Designing a nanobody against Immunity protein 8 of a polymorphic toxin system

Target, from the Rhizobium/Agrobacterium group: MLELRADIIVAISAGETFDIEMDGSETIANVSSDDADIWLQLAIGPKGADWTETFSVRVVTPNRVPFKSDETRIIRIHRYSHDTLLDYLRTAVAACERDTWEGCLEALRVKFLWEWDTPNARKRKR

Starting nanobody, numbered sequentially along its chain: DVQLQESGGGLVQAGGSLRLSCAASGSVDSFAVMGWWRQAPGKEREFVARISKRGKTKLADSVKGRFTISIDSAENTLALQMNRLKPEDTAVYYCFASDRYRYWGQGTQVTVSS

Co-folded model of the target and the binder:
Amino acid sequence: MLELRADIIVAISAGETFDIEMDGSETIANVSSDDADIWLQLAIGPKGADWTETFSVRVVTPNRVPFKSDETRIIRIHRYSHDTLLDYLRTAVAACERDTWEGCLEALRVKFLWEWDTPNARKRKR
Amino acid sequence: DVQLQESGGGLVQAGGSLRLSCAASGSVDSFAVMGWWRQAPGKEREFVARISKRGKTKLADSVKGRFTISIDSAENTLALQMNRLKPEDTAVYYCFASDRYRYWGQGTQVTVSS
């Protein structure tokens, strides 16, 4: 079983950038428990490796869920808090642990948008 | 579409310095984060450094104290100053930028000889 490690690269809320950490106390100042819409970029890889892969996910309260809910990488949190976000991310990443990186990546791609699954990334390969 | 183009790579002796630059087709100030990754032959891509729009930096442990990342708004470039280079720094260096999407440059080769 590979153990996984995640870092928050950046959080964006209402056009503002926040440098929150998985083990830090800094919060996203412009959200509330009933009104959040946050884009997160995450670095996730095997614990102890010198490399990671990049993922993103959108975190929303019910009032921010888009009309067309075709995004598979949206975390819906009924009442937002800094601790609830971090607990969810830790639990979600740990649930993707497998015996191989390919197995971990397959599980992570269900929950998070892998950078190489984006249209821009695939276009650049050509 | 955002386009990123690296420059400043080359061959350098161990202990030497290089400065990489990354030009962006949009404003460098508009991205939430910019940074550098590297990939040596046969290895996975390795994070090198990133800088957020708020100026917070993070560097890989292997390059702390030797590399410095910065944004030059006047030149509209991202820079990586690499000092005290070692043979293990040999790689293709890629610029990246992120907003809601992640963009990559085409890479520039850095080769550090013994």

However plausible they look, all structures and binding effects here are computed rather than measured.

Problem: Is the R54Y mutant predicted to outperform the starting design, our first incumbent?

Solution: No, it falls far short. In CDR2, R54 forms a salt bridge with target E26 and hydrogen-bonds to the backbone of target T17. The mutant has no reliable pose, perhaps because neutral tyrosine cannot replace that charge pairing.

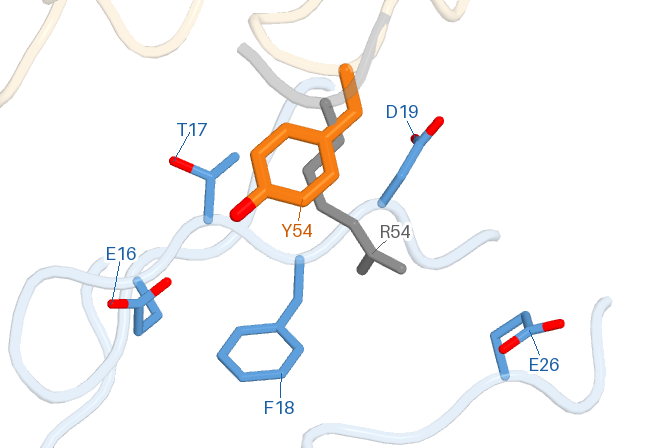
R54Y near target T17 and E26, with the old side chain gray, the new one orange and target residues blue. Each close-up shows one of several predicted models, with close polar atoms joined by dashes; some don't hold up in repeat predictions, and the text doesn't count them.

Problem: Does S52T+R100Y+R102I improve predicted binding?

Solution: Yes, and it becomes the incumbent. In CDR2, T52 keeps serine's hydrogen bond to target D19 and adds packing there. In CDR3, Y100 touches target I12 as well as W39, and removes a positive charge near target R58. I102 still packs on target E115 but gives up the salt bridge, plus contacts with target Q41 and T54. Any of these mutations could drive the gain.

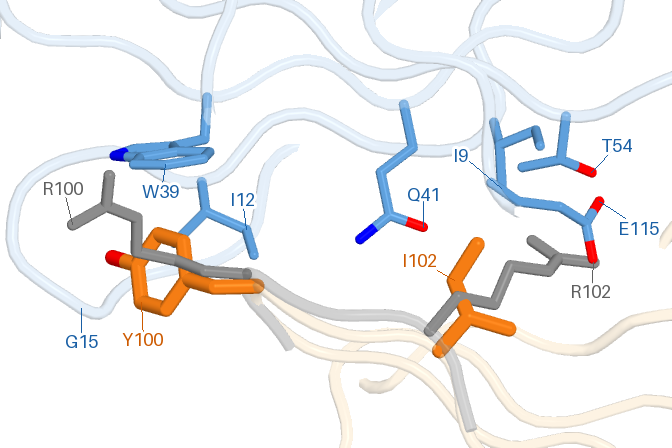
R102I and R100Y with target I12, W39, Q41 and E115.

Problem: Does V33I+Y103H gain or lose predicted affinity?

Solution: It loses a great deal, and no dependable pose emerges. V33 in CDR1 rests against target I9 and V10, and Y103 in CDR3 against target N120. Isoleucine may crowd its site, or histidine may pack less well.

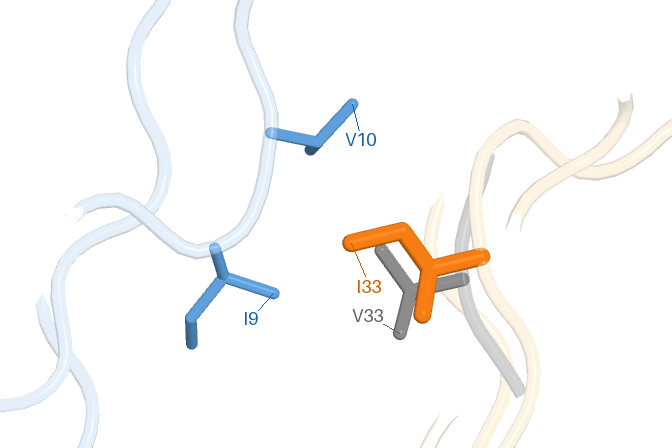
V33I beside target I9 and V10.

Problem: Is K56Y harmful or helpful to the modelled complex?

Solution: Very harmful. K56 in CDR2 lies against target D19 and E21, forming a salt bridge with the latter. Tyrosine leaves the pose uncertain, suggesting that this acidic patch needs a positive partner.

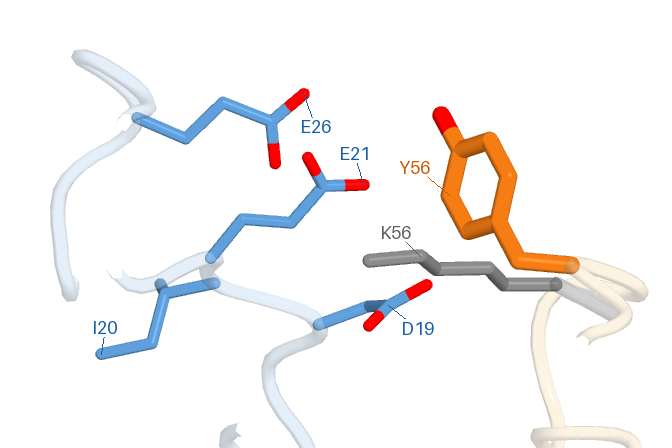
K56Y near target D19 and E21.

Problem: Would Y100R hurt how the binder sticks?

Solution: Yes, it is predicted to hurt. Restoring arginine keeps the contact with target W39 but loses target I12, and binder W104 loses a backbone hydrogen bond to target R124. This isolates an earlier mutation and suggests that tyrosine's ring better suits the nonpolar patch.

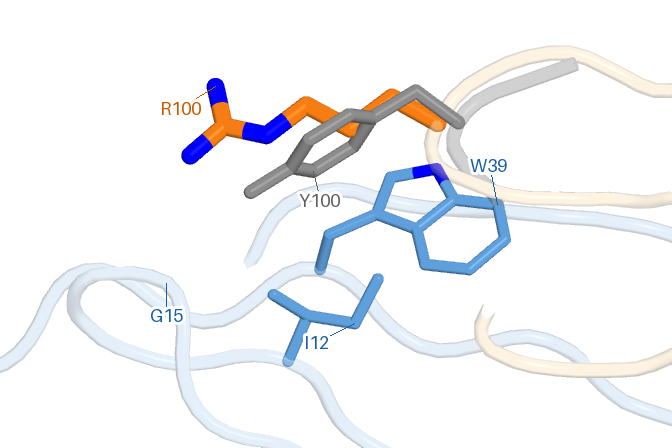
Y100R with target I12 and W39.

Problem: Is the D99T mutant expected to outperform the incumbent?

Solution: Yes, and it takes over. In CDR3, D99 only grazes target I12, while threonine grazes both I12 and W39. Binder Y101 also gains packing on target T118. These small changes explain little, though shedding a charge beside nonpolar residues may help.

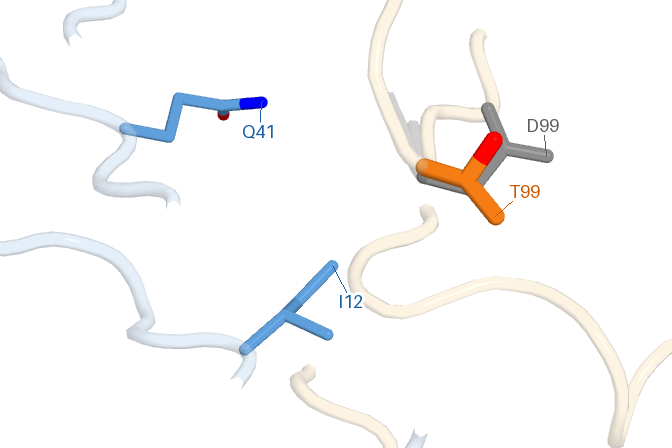
D99T near target I12 and Q41.

Problem: Does R50S+S98G improve modelled binding?

Solution: Yes, giving a new incumbent. Position 50 in CDR2 nearly lets go of target I9, and position 98 in CDR3 loses its hydrogen bond to target Q41. Binder A32, V33 and R54 also shed contacts. However, framework W37 now packs on target T54 and E115 and hydrogen-bonds to that threonine. The smaller residues may together let the framework settle closer.

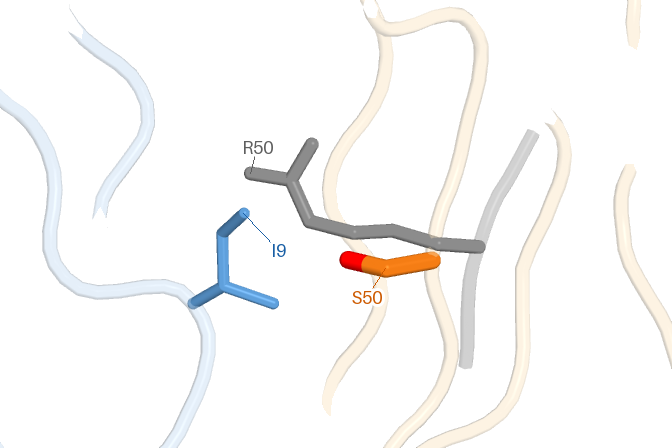
R50S beside target I9.

Problem: Could you tell me whether S50R+R54S+K56R loses or gains predicted affinity?

Solution: It loses heavily, and the pose shifts. R50 packs on target I9 again, and R56 forms salt bridges with target D19 and E21. S54 hydrogen-bonds to target D19 but lacks the bridge to E26, while binder W37 leaves target T54. The new contacts apparently cannot offset the losses.

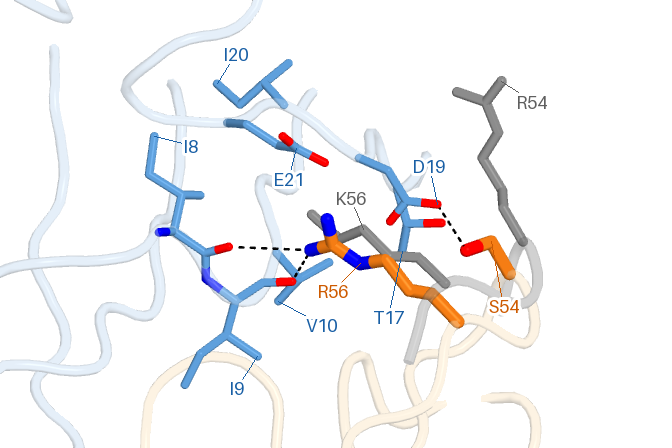
K56R and R54S with target I8, I9, T17, D19 and E21.

Problem: Is K56R alone expected to be harmful or helpful?

Solution: Helpful, and it is carried forward. Arginine keeps lysine's salt bridge to target E21 and backbone hydrogen bonds to target I8 and I20, then adds bonds to the backbone of target I9 and D19. Its broad guanidinium group seems well matched here, so the previous loss probably involved S50R, R54S or both.

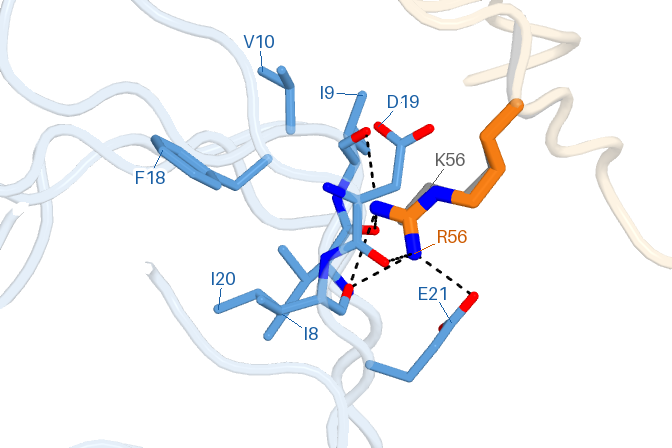
K56R with target I8, I9, D19, I20 and E21.

Problem: Would K58E weaken the binder's hold?

Solution: Yes, it is predicted to hurt badly. K58 in CDR2 forms salt bridges with target D7 and E21. Glutamate would probably repel both, and no convincing pose is found.

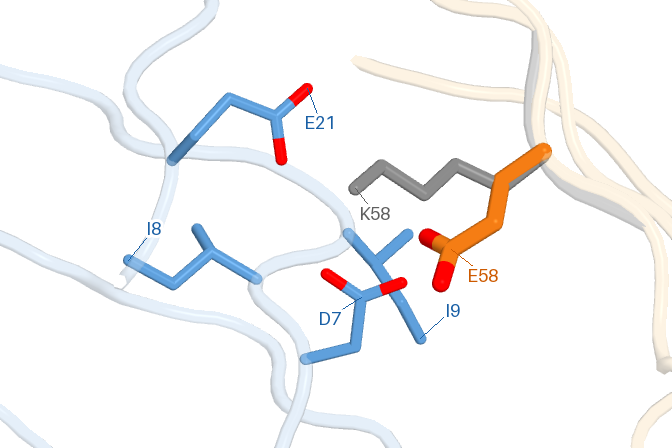
K58E, laid onto the earlier design's pose, near target D7 and E21.

Problem: Is it correct that T52F+K58R outperforms the incumbent in the predictions?

Solution: No, it does far worse and has no settled pose. T52 fits against target V10 and hydrogen-bonds to target D19, a bond that bulky phenylalanine cannot make. R58 keeps the charge that paired with target D7 and E21, but its own effect cannot be separated.

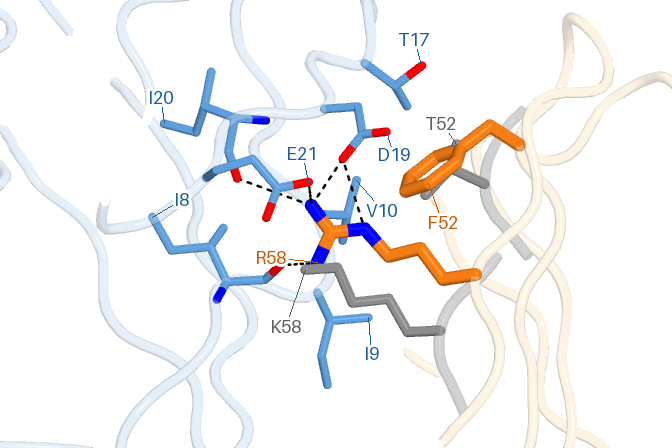
K58R and T52F with target V10, D19 and E21.

Problem: Does T52V+Y101F strengthen predicted binding?

Solution: No, it makes binding much worse, in a different pose. V52 loses target V10 and D19 and merely brushes G15. In CDR3, Y101 hardly touched target E71 and N120, whereas F101 packs widely, including on target Q41, F55 and W114. Valine resembles threonine without the hydroxyl, so the missing hydrogen bond is a plausible but unproven cause.

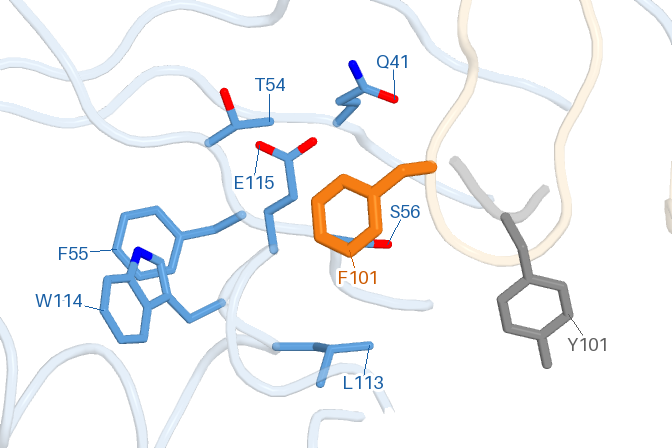
Y101F among target Q41, T54, F55, W114 and E115.

Problem: Does predicted affinity rise or fall with S50L+G55E+Y100Q?

Solution: It falls sharply, leaving no trustworthy pose. Leucine adds bulk near target I9, and glutamate puts a negative charge in CDR2 near target D19. Glutamine replaces a tyrosine that packed on target I12 and W39 and hydrogen-bonded to the backbone of target G15. Each could contribute.

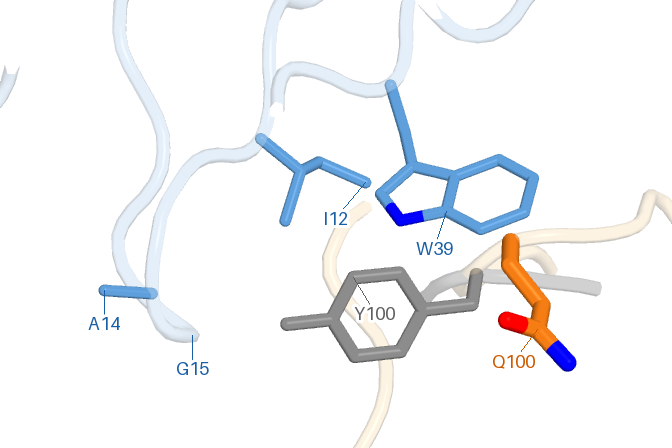
Y100Q near target I12, G15 and W39.

Problem: Is R54G helpful or harmful to the computed complex?

Solution: Severely harmful, with the pose unresolved. Glycine has no side chain to pack on target T17 and D19 or pair with E26. Since both tyrosine and glycine do poorly, arginine's charge and reach probably matter.

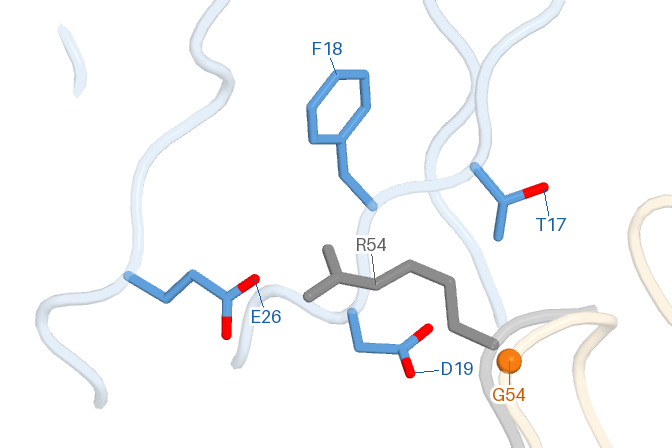
R54G, laid onto the earlier design's pose, near target T17, D19 and E26.

Problem: Would K58S hurt binding?

Solution: Yes, the predicted loss is large. Serine makes no lasting target contact, so the salt bridges to target D7 and E21 disappear. Simply avoiding a negative charge here appears insufficient.

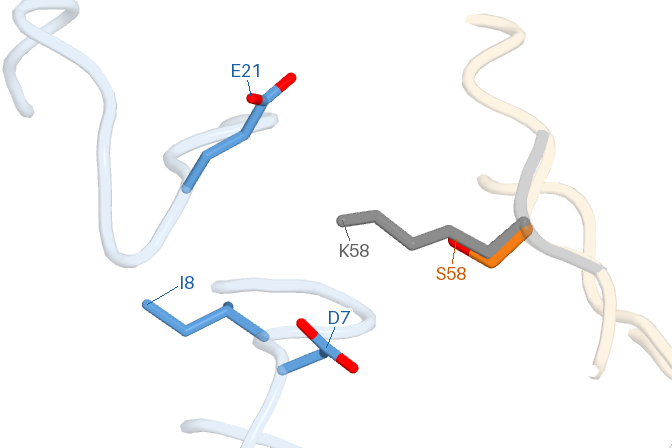
K58S near target D7 and E21.

Problem: Is the Y100R+Y101K mutant predicted to beat the incumbent?

Solution: No, it underperforms greatly and yields no credible pose. Y100R removes the ring lying against target I12 and W39, a change already unfavorable alone. Y101K adds another positive charge where contact with target E71 and N120 was faint, and its share of the loss is unclear.

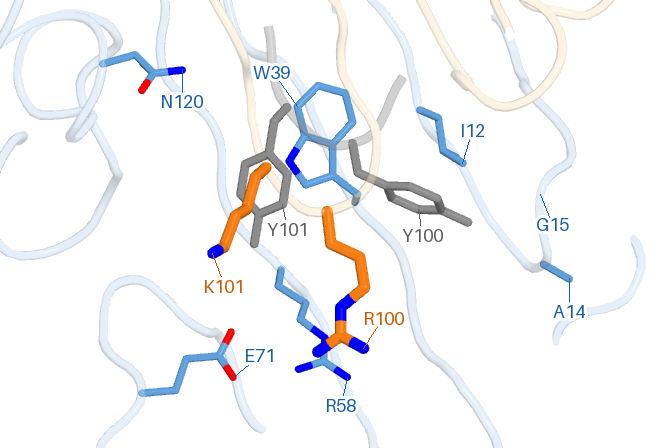
Y100R and Y101K with target I12, W39, R58, E71 and N120.

The best design carries R50S+S52T+K56R+S98G+D99T+R100Y+R102I. It is predicted to bind far better than the start, with a confidently modelled interface.

Final sequence: DVQLQESGGGLVQAGGSLRLSCAASGSVDSFAVMGWWRQAPGKEREFVASITKRGRTKLADSVKGRFTISIDSAENTLALQMNRLKPEDTAVYYCFAGTYYIYWGQGTQVTVSS

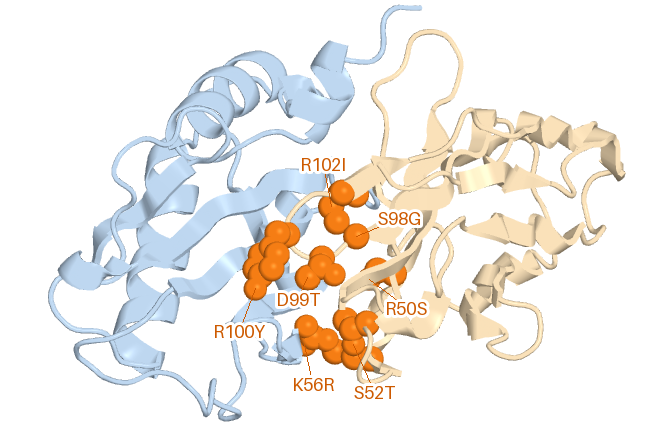
The final complex, with the target pale blue, the binder pale orange and side chains that differ from the start as orange spheres.

The predictions favor long, positive side chains in CDR2 facing the target's acidic residues: binder R54 for E26, binder R56 for E21 and nearby backbone, and binder K58 for D7 and E21. Binder position 52 appears to suit a small hydroxyl-bearing residue that can hydrogen-bond to target D19.

Near target I12 and W39, they favor tyrosine at binder position 100 and uncharged threonine at 99. Small residues at binder positions 50 and 98 are favored as a pair, possibly by letting framework W37 reach target T54 and E115. Binder V33 against target V10, Y103 against target N120, and W104 against target W116 and R124 also support the modelled interface.

The predictions discourage removing or reversing CDR2's positive charges at 54, 56 and 58, or replacing the ring of binder Y100 with arginine. Bulk at binder position 50 and loss of the hydroxyl at 52 also look risky, though these appear only in combined mutations.